The starting design is a 68-residue minibinder that lays two helices against its target, a eukaryotic UBC core domain-containing protein. All structures here are computed, and every rise or fall in binding is a prediction that no experiment has checked.

Target sequence: MSTPAKRRLMKDLKTIQSQTDETIFAAPFEDNIQLWCAVIIGPEGTIYQGGTFSLTLKFKETYPTNPPEIKFFSKMFHPNIYEDGSLCLDLLQMKWSPTYDVYGILVSIQSLLDDPNVSSPANIKAAELFTNDYEAYKEKVKETVIASWMDTN

Starting binder: QMSQLEKFLKQVEITISLIEEEIEEREEGSKEQIKLKKILAKWEKLKEVLEKLIEKEEEGEEGEEENQ

Folding the sequences together gives this model.
Amino acid sequence: MSTPAKRRLMKDLKTIQSQTDETIFAAPFEDNIQLWCAVIIGPEGTIYQGGTFSLTLKFKETYPTNPPEIKFFSKMFHPNIYEDGSLCLDLLQMKWSPTYDVYGILVSIQSLLDDPNVSSPANIKAAELFTNDYEAYKEKVKETVIASWMDTN
Amino acid sequence: QMSQLEKFLKQVEITISLIEEEIEEREEGSKEQIKLKKILAKWEKLKEVLEKLIEKEEEGEEGEEENQ
Repeated sequence: MSTPAKRRLMKDLKTIQSQTDETIFAAPFEDNIQLWCAVIIGPEGTIYQGGTFSLTLKFKETYPTNPPEIKFFSKMFHPNIYEDGSLCLDLLQMKWSPTYDVYGILVSIQSLLDDPNVSSPANIKAAELFTNDYEAYKEKVKETVIASWMDTN
Repeated sequence: QMSQLEKFLKQVEITISLIEEEIEEREEGSKEQIKLKKILAKWEKLKEVLEKLIEKEEEGEEGEEENQ
């Protein structure tokens, strides 16, 4: 018998498969609907353009009451992403709502790339460069865009 | 409606174009350019693999009963 979490994740999978969005890709790992791999494409017109950033989402049996644990596999340089790939986003903490689904979560993360919150950074160096030396920040981000291309092979 | 593989192939083609742009910006024969050319070759191979998988997906759809 499937659990409520697994039933919701099957619905979320159908939602992702029906999207026309060509910049968000996600699917569960084989034999475990509660563990997903995703790729977020860096938005056009941003310094992240062309990046193929991969991440994992881990869902507990309490999903969607509780958010997933999200971790980037791609090397990132961003004020709200820890060096170990963990994500600091209020949507996934105090502002979580069960109405968010996997697609909505990934779109929110994609939007975060070009709209960082520097007030309480997960990566202090990235926040300092973003605020005080934006050209150096852009150079670091471009390094991560190029690095993301190597991860796919 | 496009499948996930077809959507991903479109992004792969865009990424190939961006890699080609980065190659063009580098000095001919530089270490960075050589590295980018190796990356490009891998992405072009990925494109070939995706094209074959999409062909198999279309063949399976024609022969499968599942149309729900």

The binder's first helix runs from the target's Gln17, past Phe25 and Ile41, to Trp149 and Lys142. Its second helix covers the target's Trp149, Met150 and nearby residues. Both proteins have a Glu22, and the target's forms a salt bridge with binder Lys10.

## Mutant 1

Binder Leu18 packs against target Trp149. What happens with its isomer, isoleucine, in place of Leu18?

Result: Computed binding goes down, and no reliable pose emerges. Isoleucine branches next to the backbone, which may suit this helical position less well.

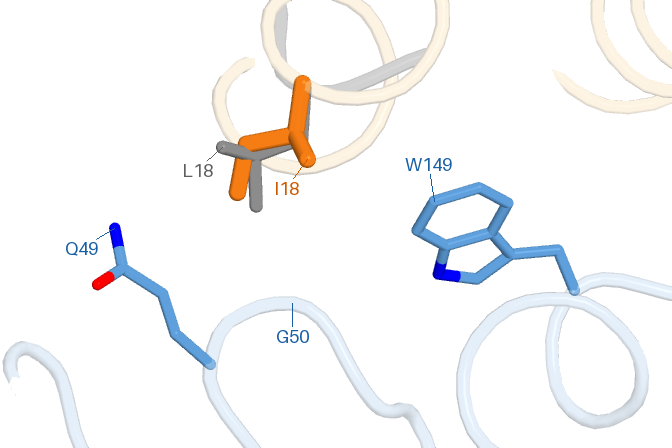
Isoleucine in place of Leu18 near target Gly50 and Trp149, with the old side chain gray, the new one orange and target residues blue. Dashes in these pictures mark polar contacts in a single prediction; the description keeps to bonds found in a majority of the models.

## Mutant 2

Binder Glu22 forms a salt bridge with target Lys142 and touches Trp149. How does proline in place of Glu22 fare?

Result: The mutant is a poorer predicted binder, with an uncertain placement. Proline cannot form the salt bridge and lacks the backbone NH that a helix uses, so both losses probably contribute.

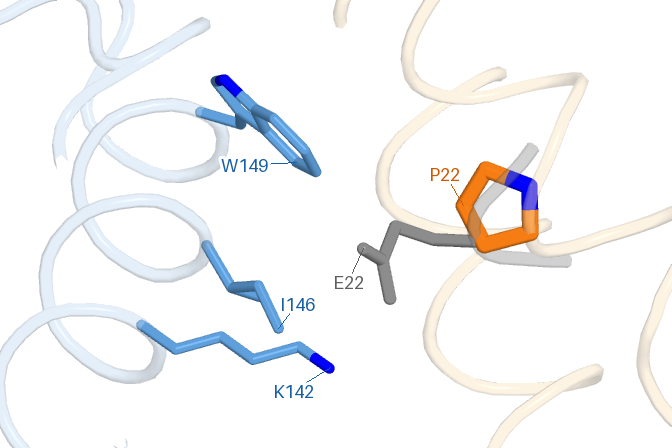
Proline in place of binder Glu22, with target Lys142, Ile146 and Trp149.

## Mutant 3

Binder Gln4 touches target Gln17, Ile19 and Glu22 lie against target Trp149, and Leu36 grazes target Ile146 and Trp149. What follows from glutamate in place of Gln4, leucine in place of both Ile19 and Glu22, and glycine in place of Leu36?

Result: The modelled interaction gets weaker, and the pose is unreliable. The bridge to target Lys142 is again impossible, and glycine tends to loosen helices, but no single mutation can be blamed.

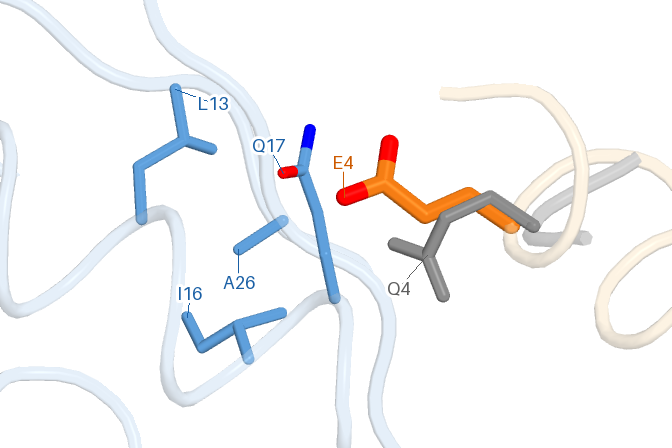
Glutamate in place of Gln4, laid onto the earlier pose near target Ile16, Gln17 and Ala26.

## Mutant 4

Binder Lys42, on the second helix, rests against target Asn153. What does reversing its charge, with glutamate in place of Lys42, do?

Result: Computed binding goes up sharply, and this becomes the best design so far. Glu42 has no lasting contact with the target, so contacts do not explain the gain. It might act within the binder, where several lysines lie nearby.

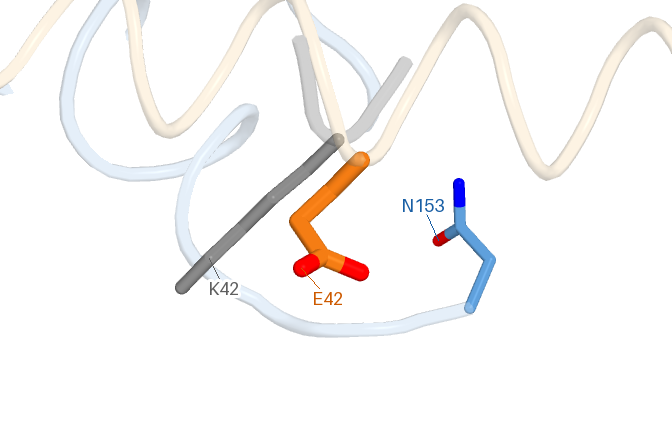
Glutamate in place of Lys42, with target Asn153.

## Mutant 5

Binder Gln11 meets target Phe25 and Ile41, Thr15 meets Trp149, and Lys35 meets Met150. Binder Trp43 packs against target Thr52 and Trp149 and hydrogen-bonds to the latter's backbone. What about arginine in place of Gln11, valine in place of Thr15, glutamate in place of Lys35 and lysine in place of Trp43?

Result: This mutant underperforms badly in silico and has no dependable pose. Crowding new charges against largely nonpolar surfaces is a plausible cause, though the mutations cannot be separated.

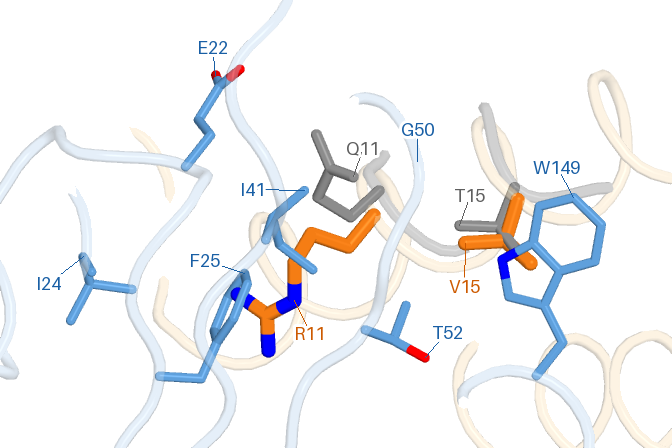
Arginine in place of Gln11 and valine in place of Thr15, laid onto the earlier pose near target Phe25, Ile41 and Trp149.

## Mutant 6

Binder Lys7 hydrogen-bonds to the backbone of target Gln19 and touches Thr20, Glu22 and Phe25. Binder Phe8 meets target Phe25, Leu18 meets Trp149, and Arg26 brushes Ile146. What comes of glutamate in place of Lys7, lysine in place of both Phe8 and Leu18, and glutamine in place of Arg26?

Result: The modelled interaction gets much weaker, with no trustworthy pose. Among the possible causes, Glu7 could repel the target's acidic loop, and Lys8 gives up an aromatic contact.

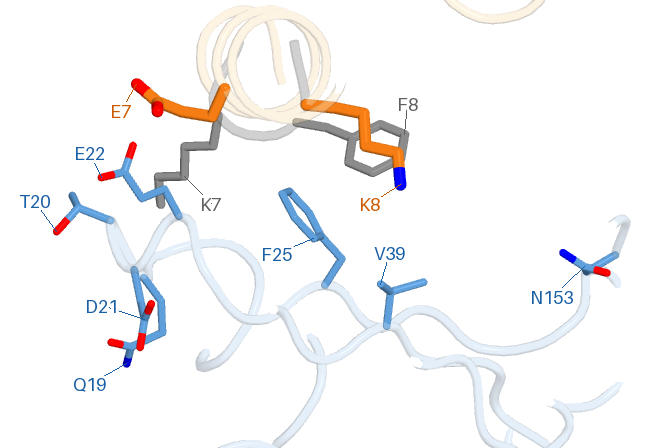
Glutamate in place of Lys7 and lysine in place of Phe8, with target Gln19, Asp21, Glu22 and Phe25.

## Mutant 7

Binder Lys35 lies against target Met150. How does the aromatic phenylalanine in place of Lys35 compare?

Result: It makes a poorer predicted binder. Phe35 still packs against target Met150, and binder Gln11 gains a contact with target Glu22, so the contacts leave the decline unexplained.

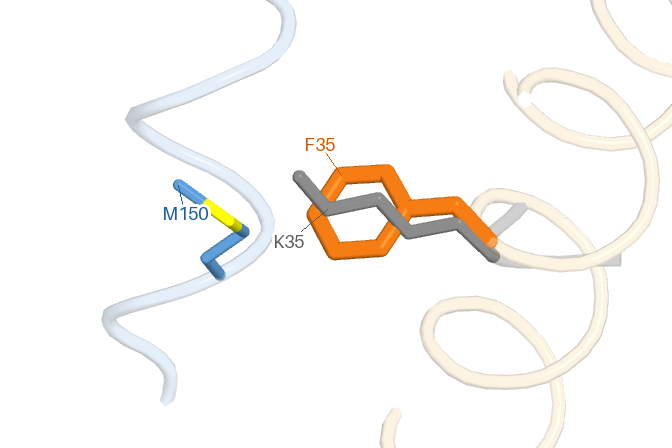
Phenylalanine in place of Lys35, with target Met150.

## Mutant 8

Binder Ile39 packs against target Trp149 and Met150. What is the effect of the smaller alanine in place of Ile39?

Result: The mutant outperforms the best design so far in silico and replaces it. Ala39 only skims those residues, but binder Leu36 now packs against both, and Leu18 reaches target Gly50. Removing bulk seems to let neighbouring side chains settle closer, and alanine also favours a helix.

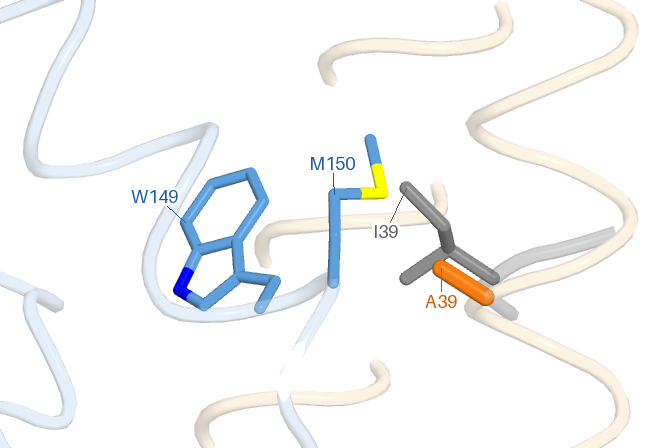
Alanine in place of Ile39, with target Trp149 and Met150.

## Mutant 9

Binder Gln4 touches target Gln17. What happens with methionine in place of Gln4?

Result: Computed binding stays about level, and the mutation is not kept. Met4 touches target Ile16 as well as Gln17, but this extra contact at the edge of the site apparently adds little.

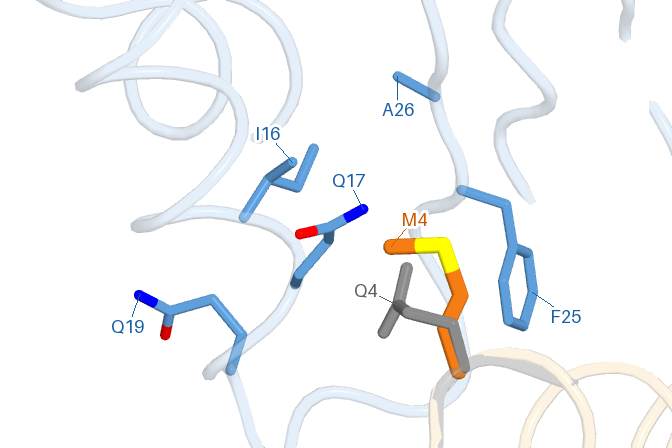
Methionine in place of Gln4, with target Ile16 and Gln17.

## Mutant 10

Binder Gln1 grazes target Thr20, Gln4 touches Gln17, Lys7 holds the Gln19 backbone and its neighbours, and Leu18 meets Gly50 and Trp149. What follows from asparagine in place of both Gln1 and Lys7, tyrosine in place of Gln4 and isoleucine in place of Leu18?

Result: Computed binding goes down steeply. Binder Asn1 reaches target Gln17, Tyr4 adds Phe25 and a hydrogen bond to the Ala26 backbone, and Asn7 bonds to the Thr20 backbone instead. However, Ile18 loses target Gly50, and binder Thr15 and Trp43 stop packing against Trp149. The gains at one end may cost the fit at the other.

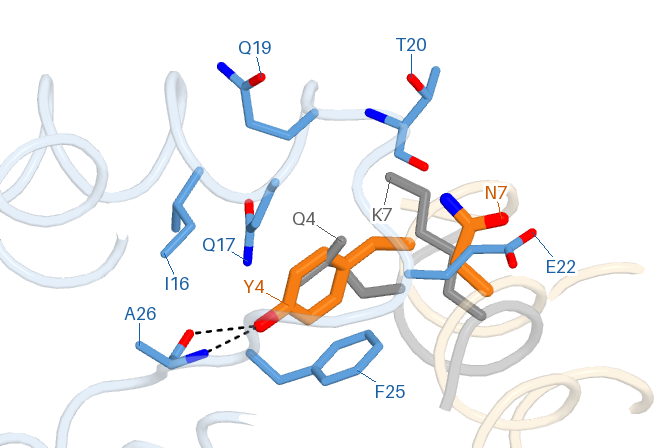
Asparagine in place of Lys7 and tyrosine in place of Gln4, with target Gln17, Thr20, Phe25 and Ala26.

## Mutant 11

Binder Leu18 sits against target Gly50 and Trp149. How does the polar asparagine in place of Leu18 fare?

Result: The modelled interaction is essentially unchanged, so leucine stays. Asn18 keeps only the contact with target Trp149. Asparagine branches at the same carbon as leucine, unlike isoleucine, which suggests that shape matters more here than hydrophobicity.

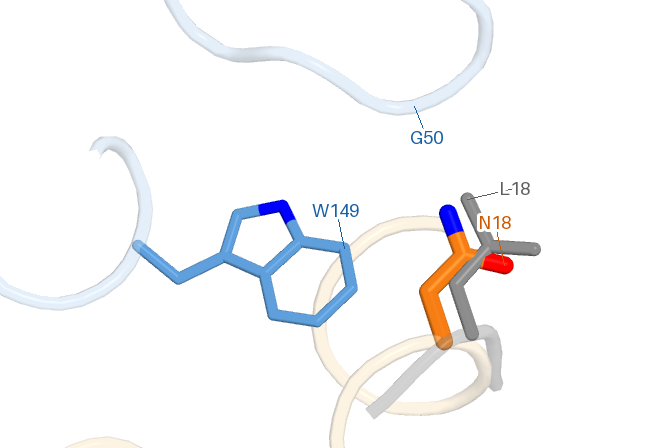
Asparagine in place of Leu18, with target Gly50 and Trp149.

## Mutant 12

Binder Leu18 meets target Gly50 and Trp149, Glu42 brushes target Thr152, and Glu25 and Gly60 have no regular partner. What about aspartate in place of Leu18, lysine in place of both Glu25 and Glu42, and glutamate in place of Gly60?

Result: The mutant underperforms in silico. Binder Asp18 sets a charge against target Trp149, Lys25 approaches the like-charged target Lys142, and Lys42, which just skims target Met150, undoes an earlier gain. Any of these could contribute, while Glu60 stays clear of the target.

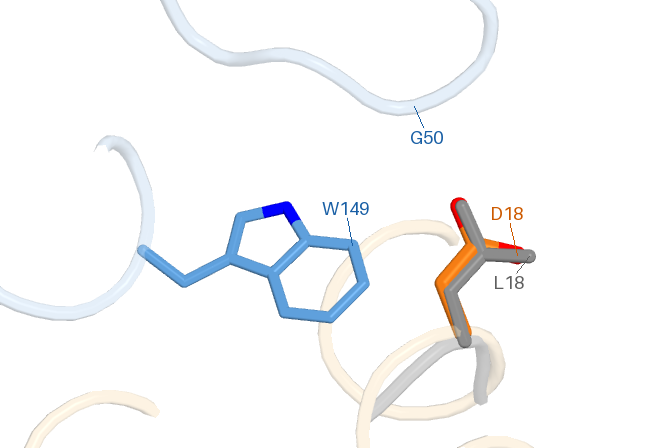
Aspartate in place of Leu18, with target Gly50 and Trp149.

## Mutant 13

Binder Trp43 covers target Thr52, Trp149 and Thr152 and hydrogen-bonds to the Trp149 backbone. What does histidine in place of Trp43 do?

Result: Computed binding holds roughly steady, and tryptophan is retained. His43 keeps only the packing against target Trp149, so a ring touching that residue may be enough.

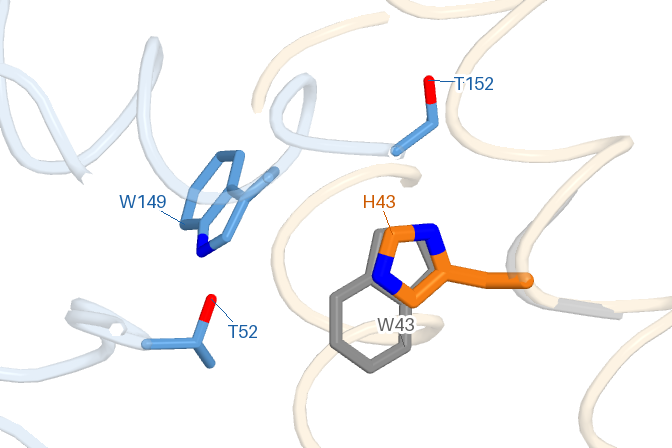
Histidine in place of Trp43, with target Thr52, Trp149 and Thr152.

## Mutant 14

Binder Gln4 touches target Gln17, Phe8 meets Phe25, Leu18 meets Gly50 and Trp149, and Glu51 has no regular partner. What comes of methionine in place of Gln4, tyrosine in place of Phe8, asparagine in place of Leu18 and lysine in place of Glu51?

Result: This is a better predicted binder, and all four mutations pass into the best design so far. Met4, Tyr8 and Asn18 keep target Gln17, Phe25 and Trp149 respectively, Lys51 stays off the target, and binder Lys10 stops packing against target Glu22. These contacts offer no clear explanation. Met4 and Asn18 were each neutral alone, so the gain could come from Tyr8, Lys51 or the combination.

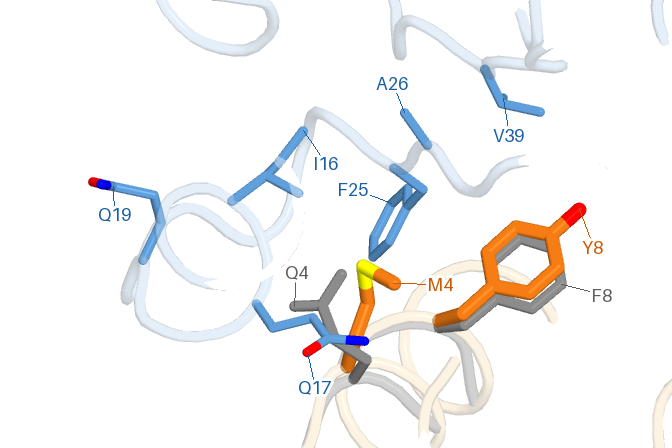
Methionine in place of Gln4 and tyrosine in place of Phe8, with target Gln17, Phe25 and Val39.

## Mutant 15

Binder Gln1 now grazes target Ser18. What happens with serine in place of Gln1?

Result: The mutant performs about equally in silico and is not adopted. Ser1 makes no lasting contact, as might be expected at a loose chain end.

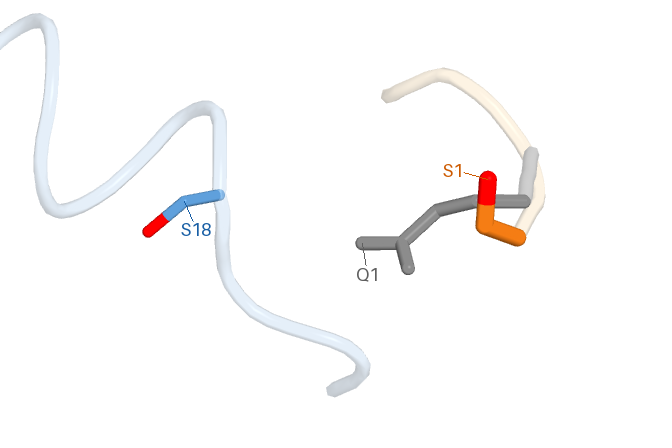
Serine in place of Gln1, with target Ser18.

## Mutant 16

Binder Leu36 packs against target Met150. How does glutamate in place of Leu36 compare?

Result: The modelled interaction gets weaker, so leucine stays. Glu36 still touches target Met150, and binder Glu22 gains a contact with target Ile146. A carboxylate probably pays to shed water beside this nonpolar patch.

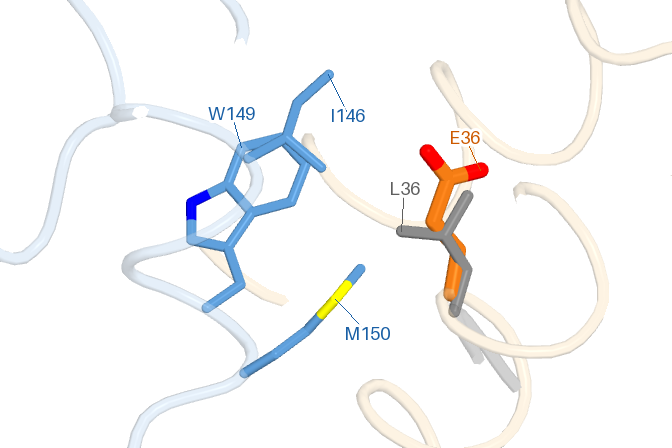
Glutamate in place of Leu36, with target Ile146, Trp149 and Met150.

## What the target wants

The best design overall is mutant 14, a far better predicted binder than the start, with a confidently modelled interface. It carries Met4, Tyr8, Asn18, Ala39, Glu42 and Lys51.

Final binder: QMSMLEKYLKQVEITISNIEEEIEEREEGSKEQIKLKKALAEWEKLKEVLKKLIEKEEEGEEGEEENQ

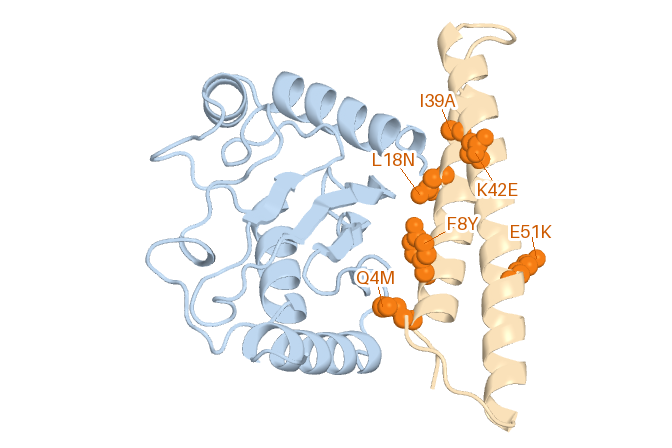
The final complex, with the target pale blue, the binder pale orange and the side chains that differ from the start as orange spheres.

The predictions favour surrounding target Trp149 with binder Thr15, Ile19, leucine or asparagine at 18, and a ring such as tryptophan or histidine at 43. Beside target Met150, they favour a small residue at binder position 39, nonpolar leucine at 36 and lysine over phenylalanine at 35. Glutamate at 42 gives the largest single-mutation gain despite lacking a steady partner.

Target Phe25 is met by an aromatic residue at binder position 8 and by Gln11. Binder Lys7 and Lys10 hold the target's acidic loop, and binder Glu22 pairs with target Lys142. These positions were changed only in groups or, for Glu22, also to proline, and Lys10 not at all, so their individual needs are less certain.

The predictions argue against isoleucine at binder position 18, proline in the first helix and new charges against the target's nonpolar patches. They also give no reason to add contacts for their own sake, since changes at binder positions 1 and 4 made little difference alone.